Student: What is the target, and where does the binder sit?

Tutor: It is a cyanobacterial protein containing a DUF1823 domain. The site combines helices with exposed loops, offering hydrophobic side chains, backbone groups and several positive charges.

Student: Here is the target sequence: MGITITDELLWAILKDELSDAEANALVWQALGYVWDEAQSCWKTDLVAPEWRQDYPEPPDFIASRPATVKLTRSIPAPYKQLLKEELGFAGYSINELVPRKTRRATMTNWLLAYRRSQQD

And the starting design, a 70-residue minibinder: QSALERYARKVLKKIKKWLKENGGPSEYLKGAVDDLDKIIKALKAGGSGFSKELIAEMEATKKELKAAAQ

Here is the predicted structure of the unmutated complex.
Amino acid sequence: MGITITDELLWAILKDELSDAEANALVWQALGYVWDEAQSCWKTDLVAPEWRQDYPEPPDFIASRPATVKLTRSIPAPYKQLLKEELGFAGYSINELVPRKTRRATMTNWLLAYRRSQQD
Amino acid sequence: QSALERYARKVLKKIKKWLKENGGPSEYLKGAVDDLDKIIKALKAGGSGFSKELIAEMEATKKELKAAAQ
Repeated sequence: MGITITDELLWAILKDELSDAEANALVWQALGYVWDEAQSCWKTDLVAPEWRQDYPEPPDFIASRPATVKLTRSIPAPYKQLLKEELGFAGYSINELVPRKTRRATMTNWLLAYRRSQQD
Repeated sequence: QSALERYARKVLKKIKKWLKENGGPSEYLKGAVDDLDKIIKALKAGGSGFSKELIAEMEATKKELKAAAQ
């Protein structure tokens, strides 16, 4: 609830205008990971048990295939087409099929699903 | 033609690598499915000059990619 996920922010991820670090930070924040500056550690009090159990520190969703797979599986079935339905994103061409781009799109779809779930 | 066949095999390799490395469905692949369709149609239009095995492999790969796009 603490972050505002706008269509503009989501398009910035898709258009490679946000860095990998910035995209990761959005997903981490929405999952409930909080950096404690004073103790130099991640606080996971607000993170669901199934996430904090596998990832006591938040994962790099672009570099880690197992993390991206878990993220994909966590998107409810009705929300898996939201990039097309909400943003009009037409998908990638063959030349754009690289893990970095497709994992960033998964993160964008997950953030859309998160936003939709906060509105219900 | 030989250039088209080389391109089609390069595309197959790229898509199979992506499917192996990404492990999840992604609706974002619809553009790539459309591109595959164009290549398959071009191969078929070349008649018996192109491998039936290549066309069959392209069709199977397209089916896998469409399933991932669900």

What holds them together?

Tutor: All the structures and binding outcomes here are computed estimates, not measurements. The residues we mention from 65 upward are the target's, and lower numbers are the binder's. Val11, Lys14 and Ile15 of the binder's first helix gather around Ile94, while Trp18 lies against Leu97, Val98 and Thr102. A loop carrying Tyr28 then leads into the second helix, which returns to Ile94.

Student: In that loop, Glu27 rests against the target's Gln81. What does Glu27 to Leu do?

Tutor: The mutant is expected to bind about as well, so the start remains the working design. Leucine reaches Thr72, Lys80 and Asn109, but Tyr28 loses hold of Tyr92 and Asn22 its hydrogen bond to Thr102. Gains and losses may cancel.

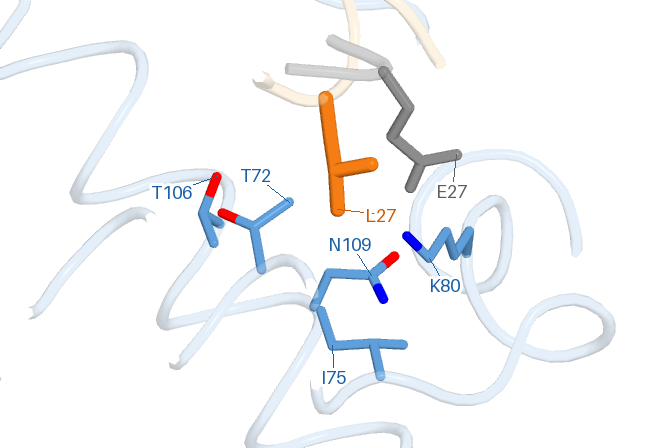
Glu27 to Leu near Thr72, Lys80 and Asn109, with the old binder overlaid on the new pose, the old side chain gray, the new orange and target residues blue. The close-ups each come from a single predicted structure, whose polar contacts are dashed; a bond that most other predictions lack is treated as absent in the text.

Student: Gly31, early in the second helix, only grazes Tyr92 and Ser93. How about Gly31 to Pro?

Tutor: This is a better predicted binder and becomes the working design. Proline's ring sits against Ala90, Gly91 and Tyr92. It probably fills space that glycine left empty, and its rigidity suits the beginning of a helix.

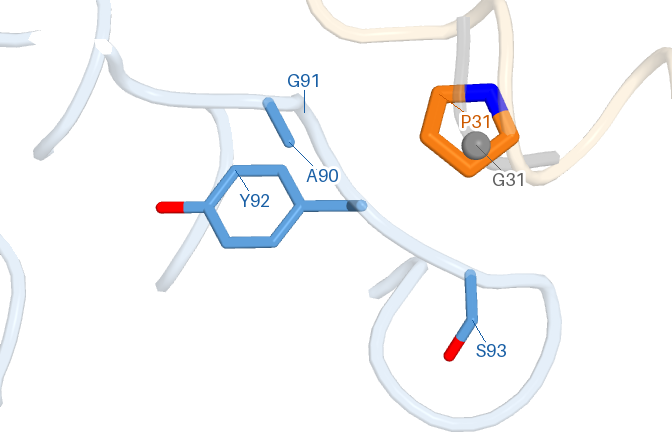
Gly31 to Pro beside the target's Ala90, Gly91 and Tyr92.

Student: Further along, Asp35 touches Ile94 and hydrogen-bonds to its backbone, while Ala45 has no lasting contact. What of Asp35 to Gln with Ala45 to Lys?

Tutor: The pair is expected to give a stronger binder, and both stay. Gln35 keeps those interactions and adds Ser93, though Lys14 loses backbone hydrogen bonds to the target. Lys45 stays off the interface. Glutamine's longer reach may help, but the two effects cannot be separated.

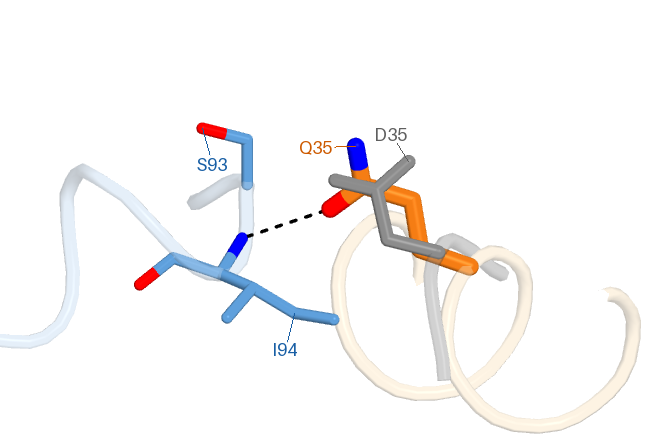
Asp35 to Gln beside the target's Ser93 and Ile94.

Student: Next come Glu27 to Leu, Tyr28 to His and Lys30 to Asp. Glu27 hydrogen-bonds to Gln81. Tyr28 lies against Leu83, Phe89 and Tyr92, with hydrogen bonds to Lys80, Tyr92 and Asn109. Lys30 has no stable partner.

Tutor: Together they make a better predicted binder, our new working design. Leu27 meets Thr72, Lys80 and Asn109. His28 touches Gln81 and Leu83 and still hydrogen-bonds to Asn109. Asp30 forms a salt bridge with Lys84 and a backbone hydrogen bond with Ala90. Replacing a positive charge with a negative one near Lys84 is plausibly useful, though the credit belongs to the set.

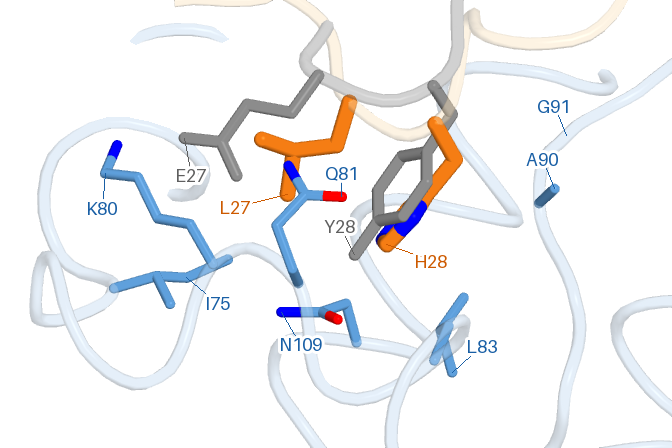
Tyr28 to His and Glu27 to Leu near Lys80, Gln81, Leu83 and Asn109.

Student: Ala56, in the third helix, makes no regular target contact. And Ala56 to Lys?

Tutor: Predicted binding is essentially unchanged, and the mutation is dropped. Lysine finds no partner either, presumably being too far away.

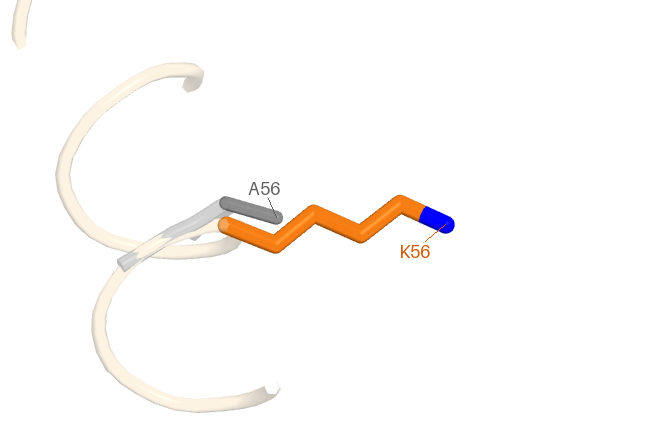
Ala56 to Lys, with no target residue close enough to show.

Student: Leu36, in the second helix, is also off the interface. What about Leu36 to Ile?

Tutor: It is a comparable predicted binder, so Leu36 stays. Isoleucine is similarly sized and hydrophobic, and likewise does not engage the target.

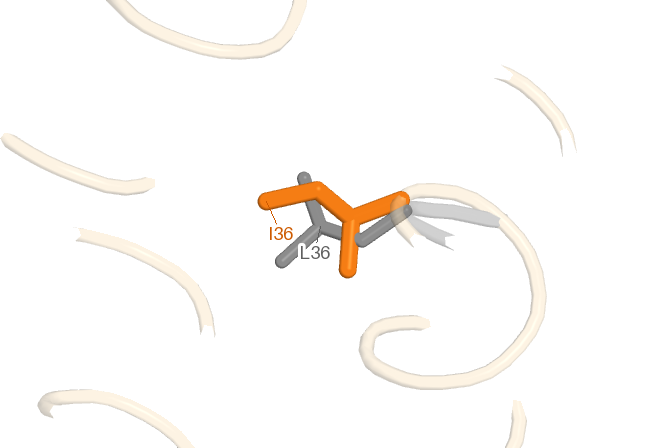
Leu36 to Ile, with no target residue nearby.

Student: Glu21 in the first helix touches Pro99, Pro31 lies along Ala90 to Tyr92, and Gln35 touches Ile94. What follows from Glu21 to Lys, Pro31 to Ala and Gln35 to Leu?

Tutor: A much poorer predicted binder, so none is kept. Ala31 only skims Ala90 and Tyr92, while Leu35 still meets Ile94. Lys21 retains Pro99 and makes a backbone hydrogen bond to Arg103, as Asn22 loses its own. Losing proline's fit is a likely cause, and positive charge near Arg103 may contribute.

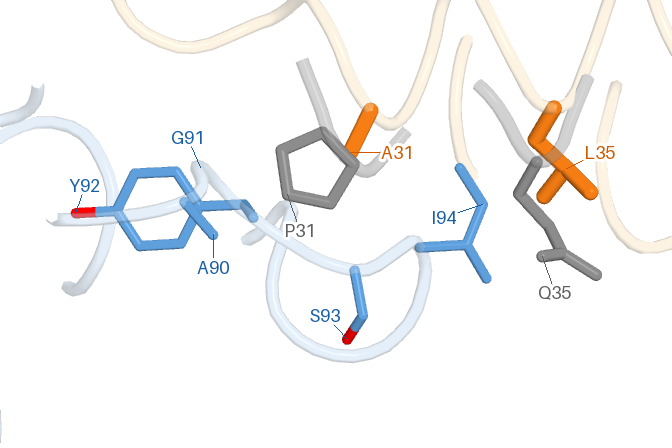
Pro31 to Ala and Gln35 to Leu along the target's Ala90 to Ile94.

Student: Trp18 covers Leu97, Val98, Pro99 and Thr102 and hydrogen-bonds to the last. Gly23, in the loop, brushes Arg65. What about Trp18 to Thr with Gly23 to Gln?

Tutor: This mutant is expected to be a far weaker binder and is set aside. It cannot be placed reliably on the target, so its contacts are unknown. Threonine is probably too small to cover that patch, and the loop may also need glycine's flexibility.

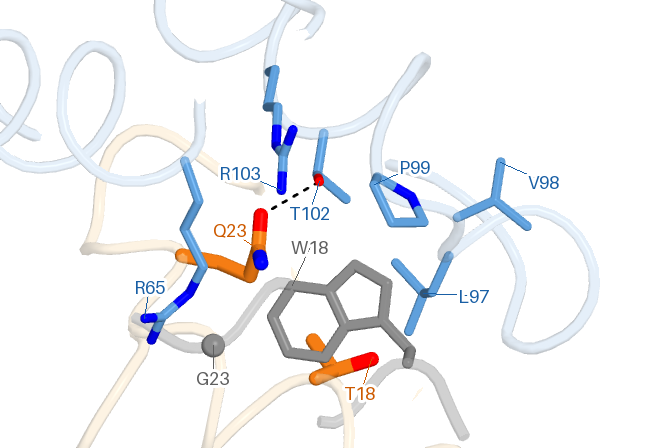
Trp18 to Thr and Gly23 to Gln, shown with Arg65, Leu97, Pro99 and Thr102.

Student: Lys14 leans on Ile94 and hydrogen-bonds to Asn95. How does Lys14 to Glu fare?

Tutor: It is a poorer predicted binder, and lysine stays. Glutamate hardly reaches Ile94 and loses the bond to Asn95. The position seems to suit a long hydrogen-bond donor, which glutamate is not.

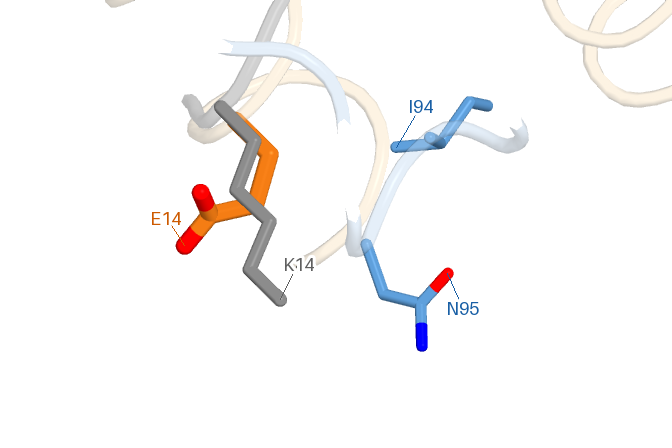
Lys14 to Glu beside the target's Ile94 and Asn95.

Student: Lys20, late in the first helix, grazes Arg65, Glu21 touches Pro99, and Leu27 meets Thr72, Lys80 and Asn109. Suppose we have Lys20 to Ala, Glu21 to Asp and Leu27 to Asn?

Tutor: Expected binding is about the same, and the working design stands. Ala20 has no lasting contact, Asp21 keeps Pro99, and Asn27 touches Lys80 and hydrogen-bonds to Asn109. A polar contact may make up for some lost packing.

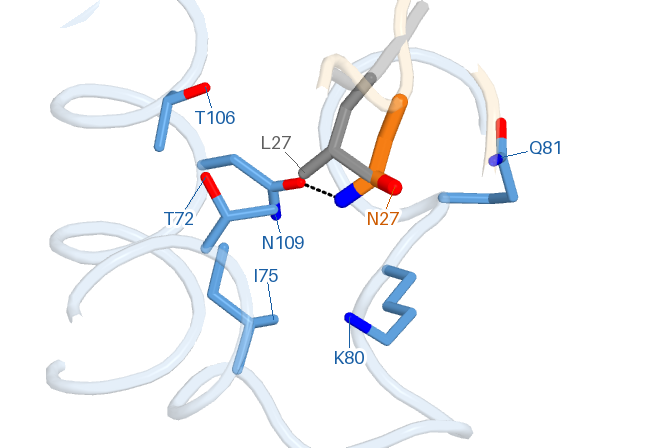
Leu27 to Asn near the target's Thr72, Lys80 and Asn109.

Student: Gln35 rests on Ile94. What does Gln35 to Glu change?

Tutor: We get a better predicted binder and carry Glu35 forward. It rests on Ile94 just as glutamine did, so the contacts do not explain the gain.

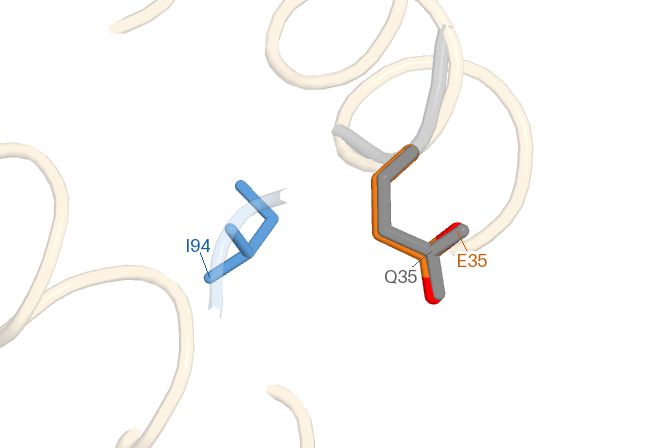
Gln35 to Glu beside the target's Ile94.

Student: Gly23 is only just in contact with Arg65. And Gly23 to Pro?

Tutor: That is expected to be a much weaker binder, so glycine remains. Pro23 settles against Arg65 with a backbone hydrogen bond, but Asn22 loses its bond to Arg103, and His28 trades Gln81 and Asn109 for Phe89 and Tyr92. Proline's restricted backbone probably reshapes the loop, at a cost the new contacts cannot repay.

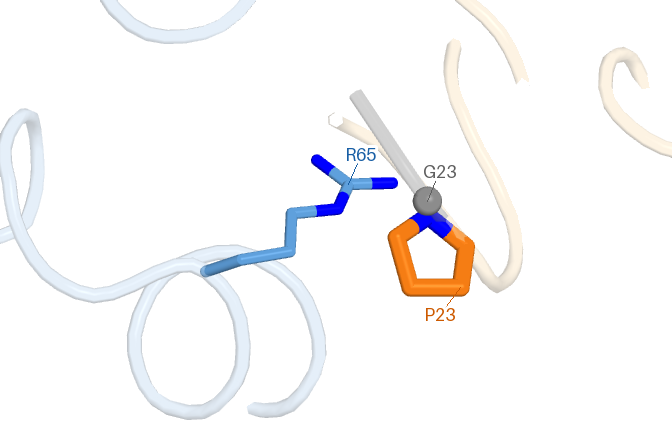
Gly23 to Pro beside the target's Arg65.

Student: Leu27 lies against Lys80 and Asn109. What about Leu27 to Met?

Tutor: The mutant is a poorer predicted binder and is not kept. Methionine also reaches Ile75 and Thr106, yet Asp30 comes away from Ala90. The extra reach may pull the loop out of position.

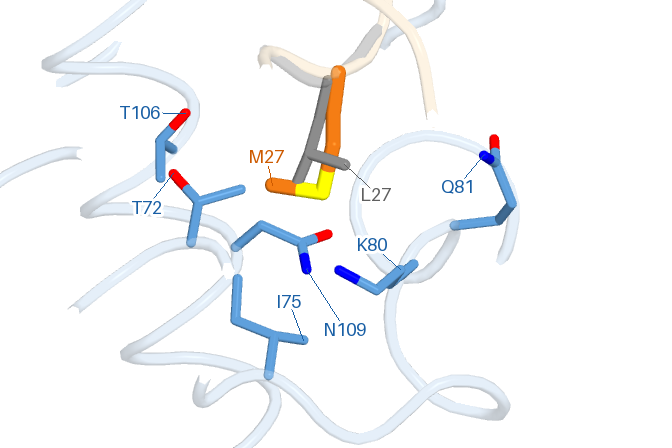
Leu27 to Met among Ile75, Lys80, Thr106 and Asn109.

Student: Now Lys20 to Met, Leu29 to Ile and Asp30 to Glu. Lys20 has no regular contact here, the loop's Leu29 skims Ala90, Leu97 and Thr102, and Asp30 holds Lys84 and Ala90.

Tutor: This combination is expected to be a weaker binder, and all three are discarded. Met20 makes a backbone hydrogen bond to Arg65 and Ile29 meets Leu97, but Glu30 loses both partners. That suggests aspartate's length matters as well as its charge, although the other mutations could be responsible.

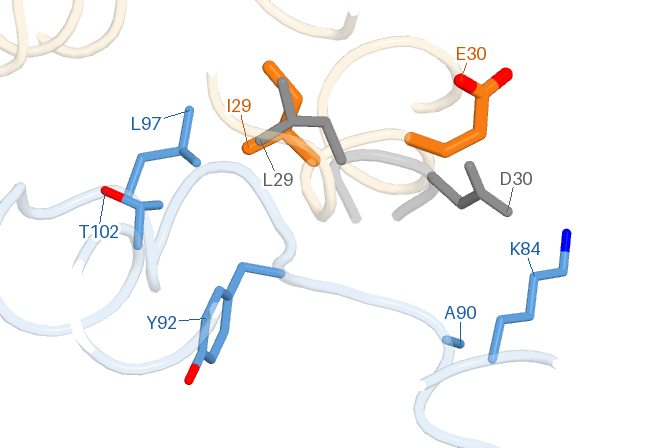
Leu29 to Ile and Asp30 to Glu near Lys84, Ala90 and Leu97.

Student: Glu21 touches Pro99, and Pro25 in the loop sits on Val69 and Thr72. What happens with Glu21 to Ala and Pro25 to Thr?

Tutor: It is a poorer predicted binder, leaving the working design unchanged. Ala21 just brushes Arg65 and Arg103. Thr25 shifts to Arg65, Thr68 and Arg103, with a backbone hydrogen bond to Thr106. Meanwhile Trp18 loses Val98, Pro99 and its bond to Thr102, so the rearrangement probably unseats that ring.

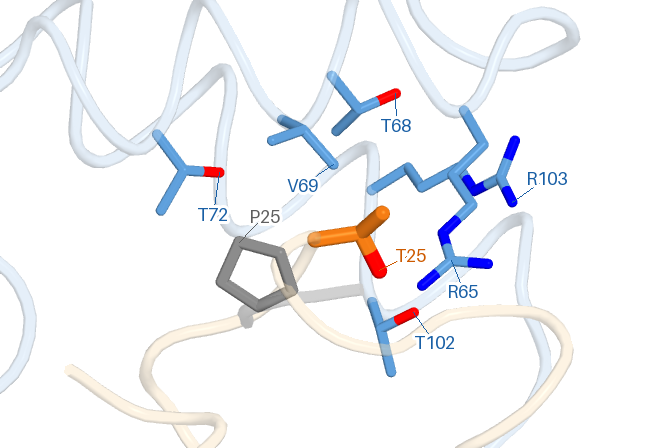
Pro25 to Thr near Arg65, Thr68, Val69, Thr72 and Arg103.

Student: His28 touches Gln81, Leu83 and Asn109, hydrogen-bonding to the last. How about His28 to Asp?

Tutor: A far poorer predicted binder results, and histidine stays. Aspartate leaves those partners for Thr102, Ala105 and a backbone hydrogen bond with Tyr92, while Asp30 loses Ala90. This partly hydrophobic spot has accommodated tyrosine and histidine, so it likely prefers a ring to a small, charged side chain.

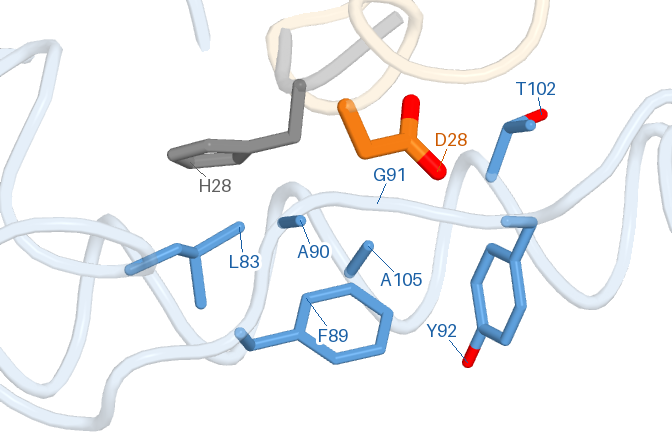
His28 to Asp near Leu83, Tyr92, Thr102 and Ala105.

Student: Lys14 contacts Ile94 and Asn95, Trp18 spans Leu97, Val98, Pro99 and Thr102, and Glu35 touches Ile94. What of Lys14 to Arg, Trp18 to Tyr and Glu35 to Leu?

Tutor: The mutant is expected to be a stronger binder and becomes the working design. Arg14 lies on Ile94 and hydrogen-bonds to the backbones of Ile94 and Leu97. Tyr18 preserves tryptophan's contacts, including the Thr102 hydrogen bond, and Leu35 gives Ile94 a hydrophobic neighbor. Each could help, but none is isolated. Leu35 also appeared in a much poorer predicted binder, so its own effect is uncertain.

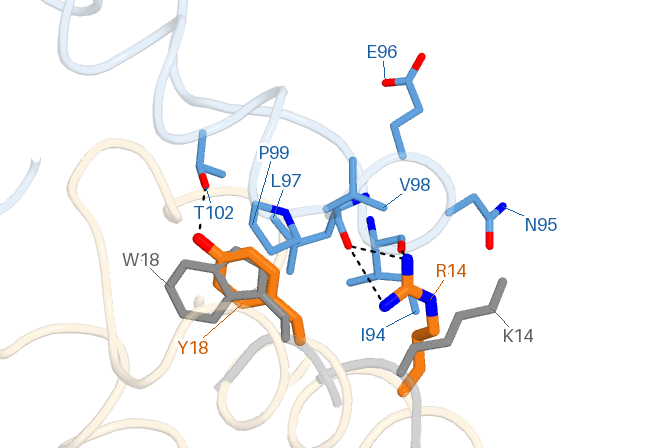
Trp18 to Tyr and Lys14 to Arg beside Ile94, Leu97, Val98, Pro99 and Thr102.

Student: Which design is best overall?

Tutor: That last one, a far better predicted binder than the start, with a confidently modelled interface. It carries Arg14, Tyr18, Leu27, His28, Asp30, Pro31, Leu35 and Lys45.

Its sequence is: QSALERYARKVLKRIKKYLKENGGPSLHLDPAVDLLDKIIKALKKGGSGFSKELIAEMEATKKELKAAAQ

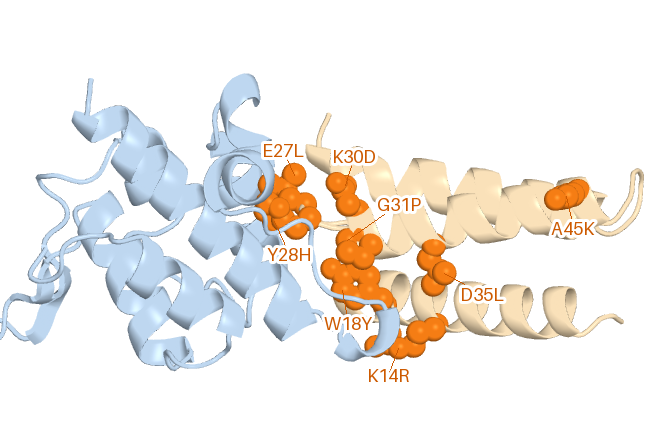
The final complex, with the target pale blue, the binder pale orange and side chains that differ from the start as orange spheres.

Student: So what does this target want from a binder?

Tutor: The predictions favor surrounding the target's Ile94 with Val11, Ile15 and residue 35, where glutamate or, less certainly, leucine serves. Beside them, they favor a long, positive hydrogen-bond donor at 14, and at 18 an aromatic ring that covers Leu97 to Pro99 and bonds to Thr102. They also favor a ring at 28 near Leu83 and Asn109, aspartate at 30 facing Lys84, and proline at 31 against Ala90 to Tyr92. Position 27 is more tolerant.

They disfavor acids at 14 and 28, methionine at 27 and proline in place of Gly23. Shrinking residue 18 or replacing Pro25, Asp30 or Pro31 looks risky too, though that evidence comes from combined mutations. Extra contacts do not seem worth having when they displace these anchors.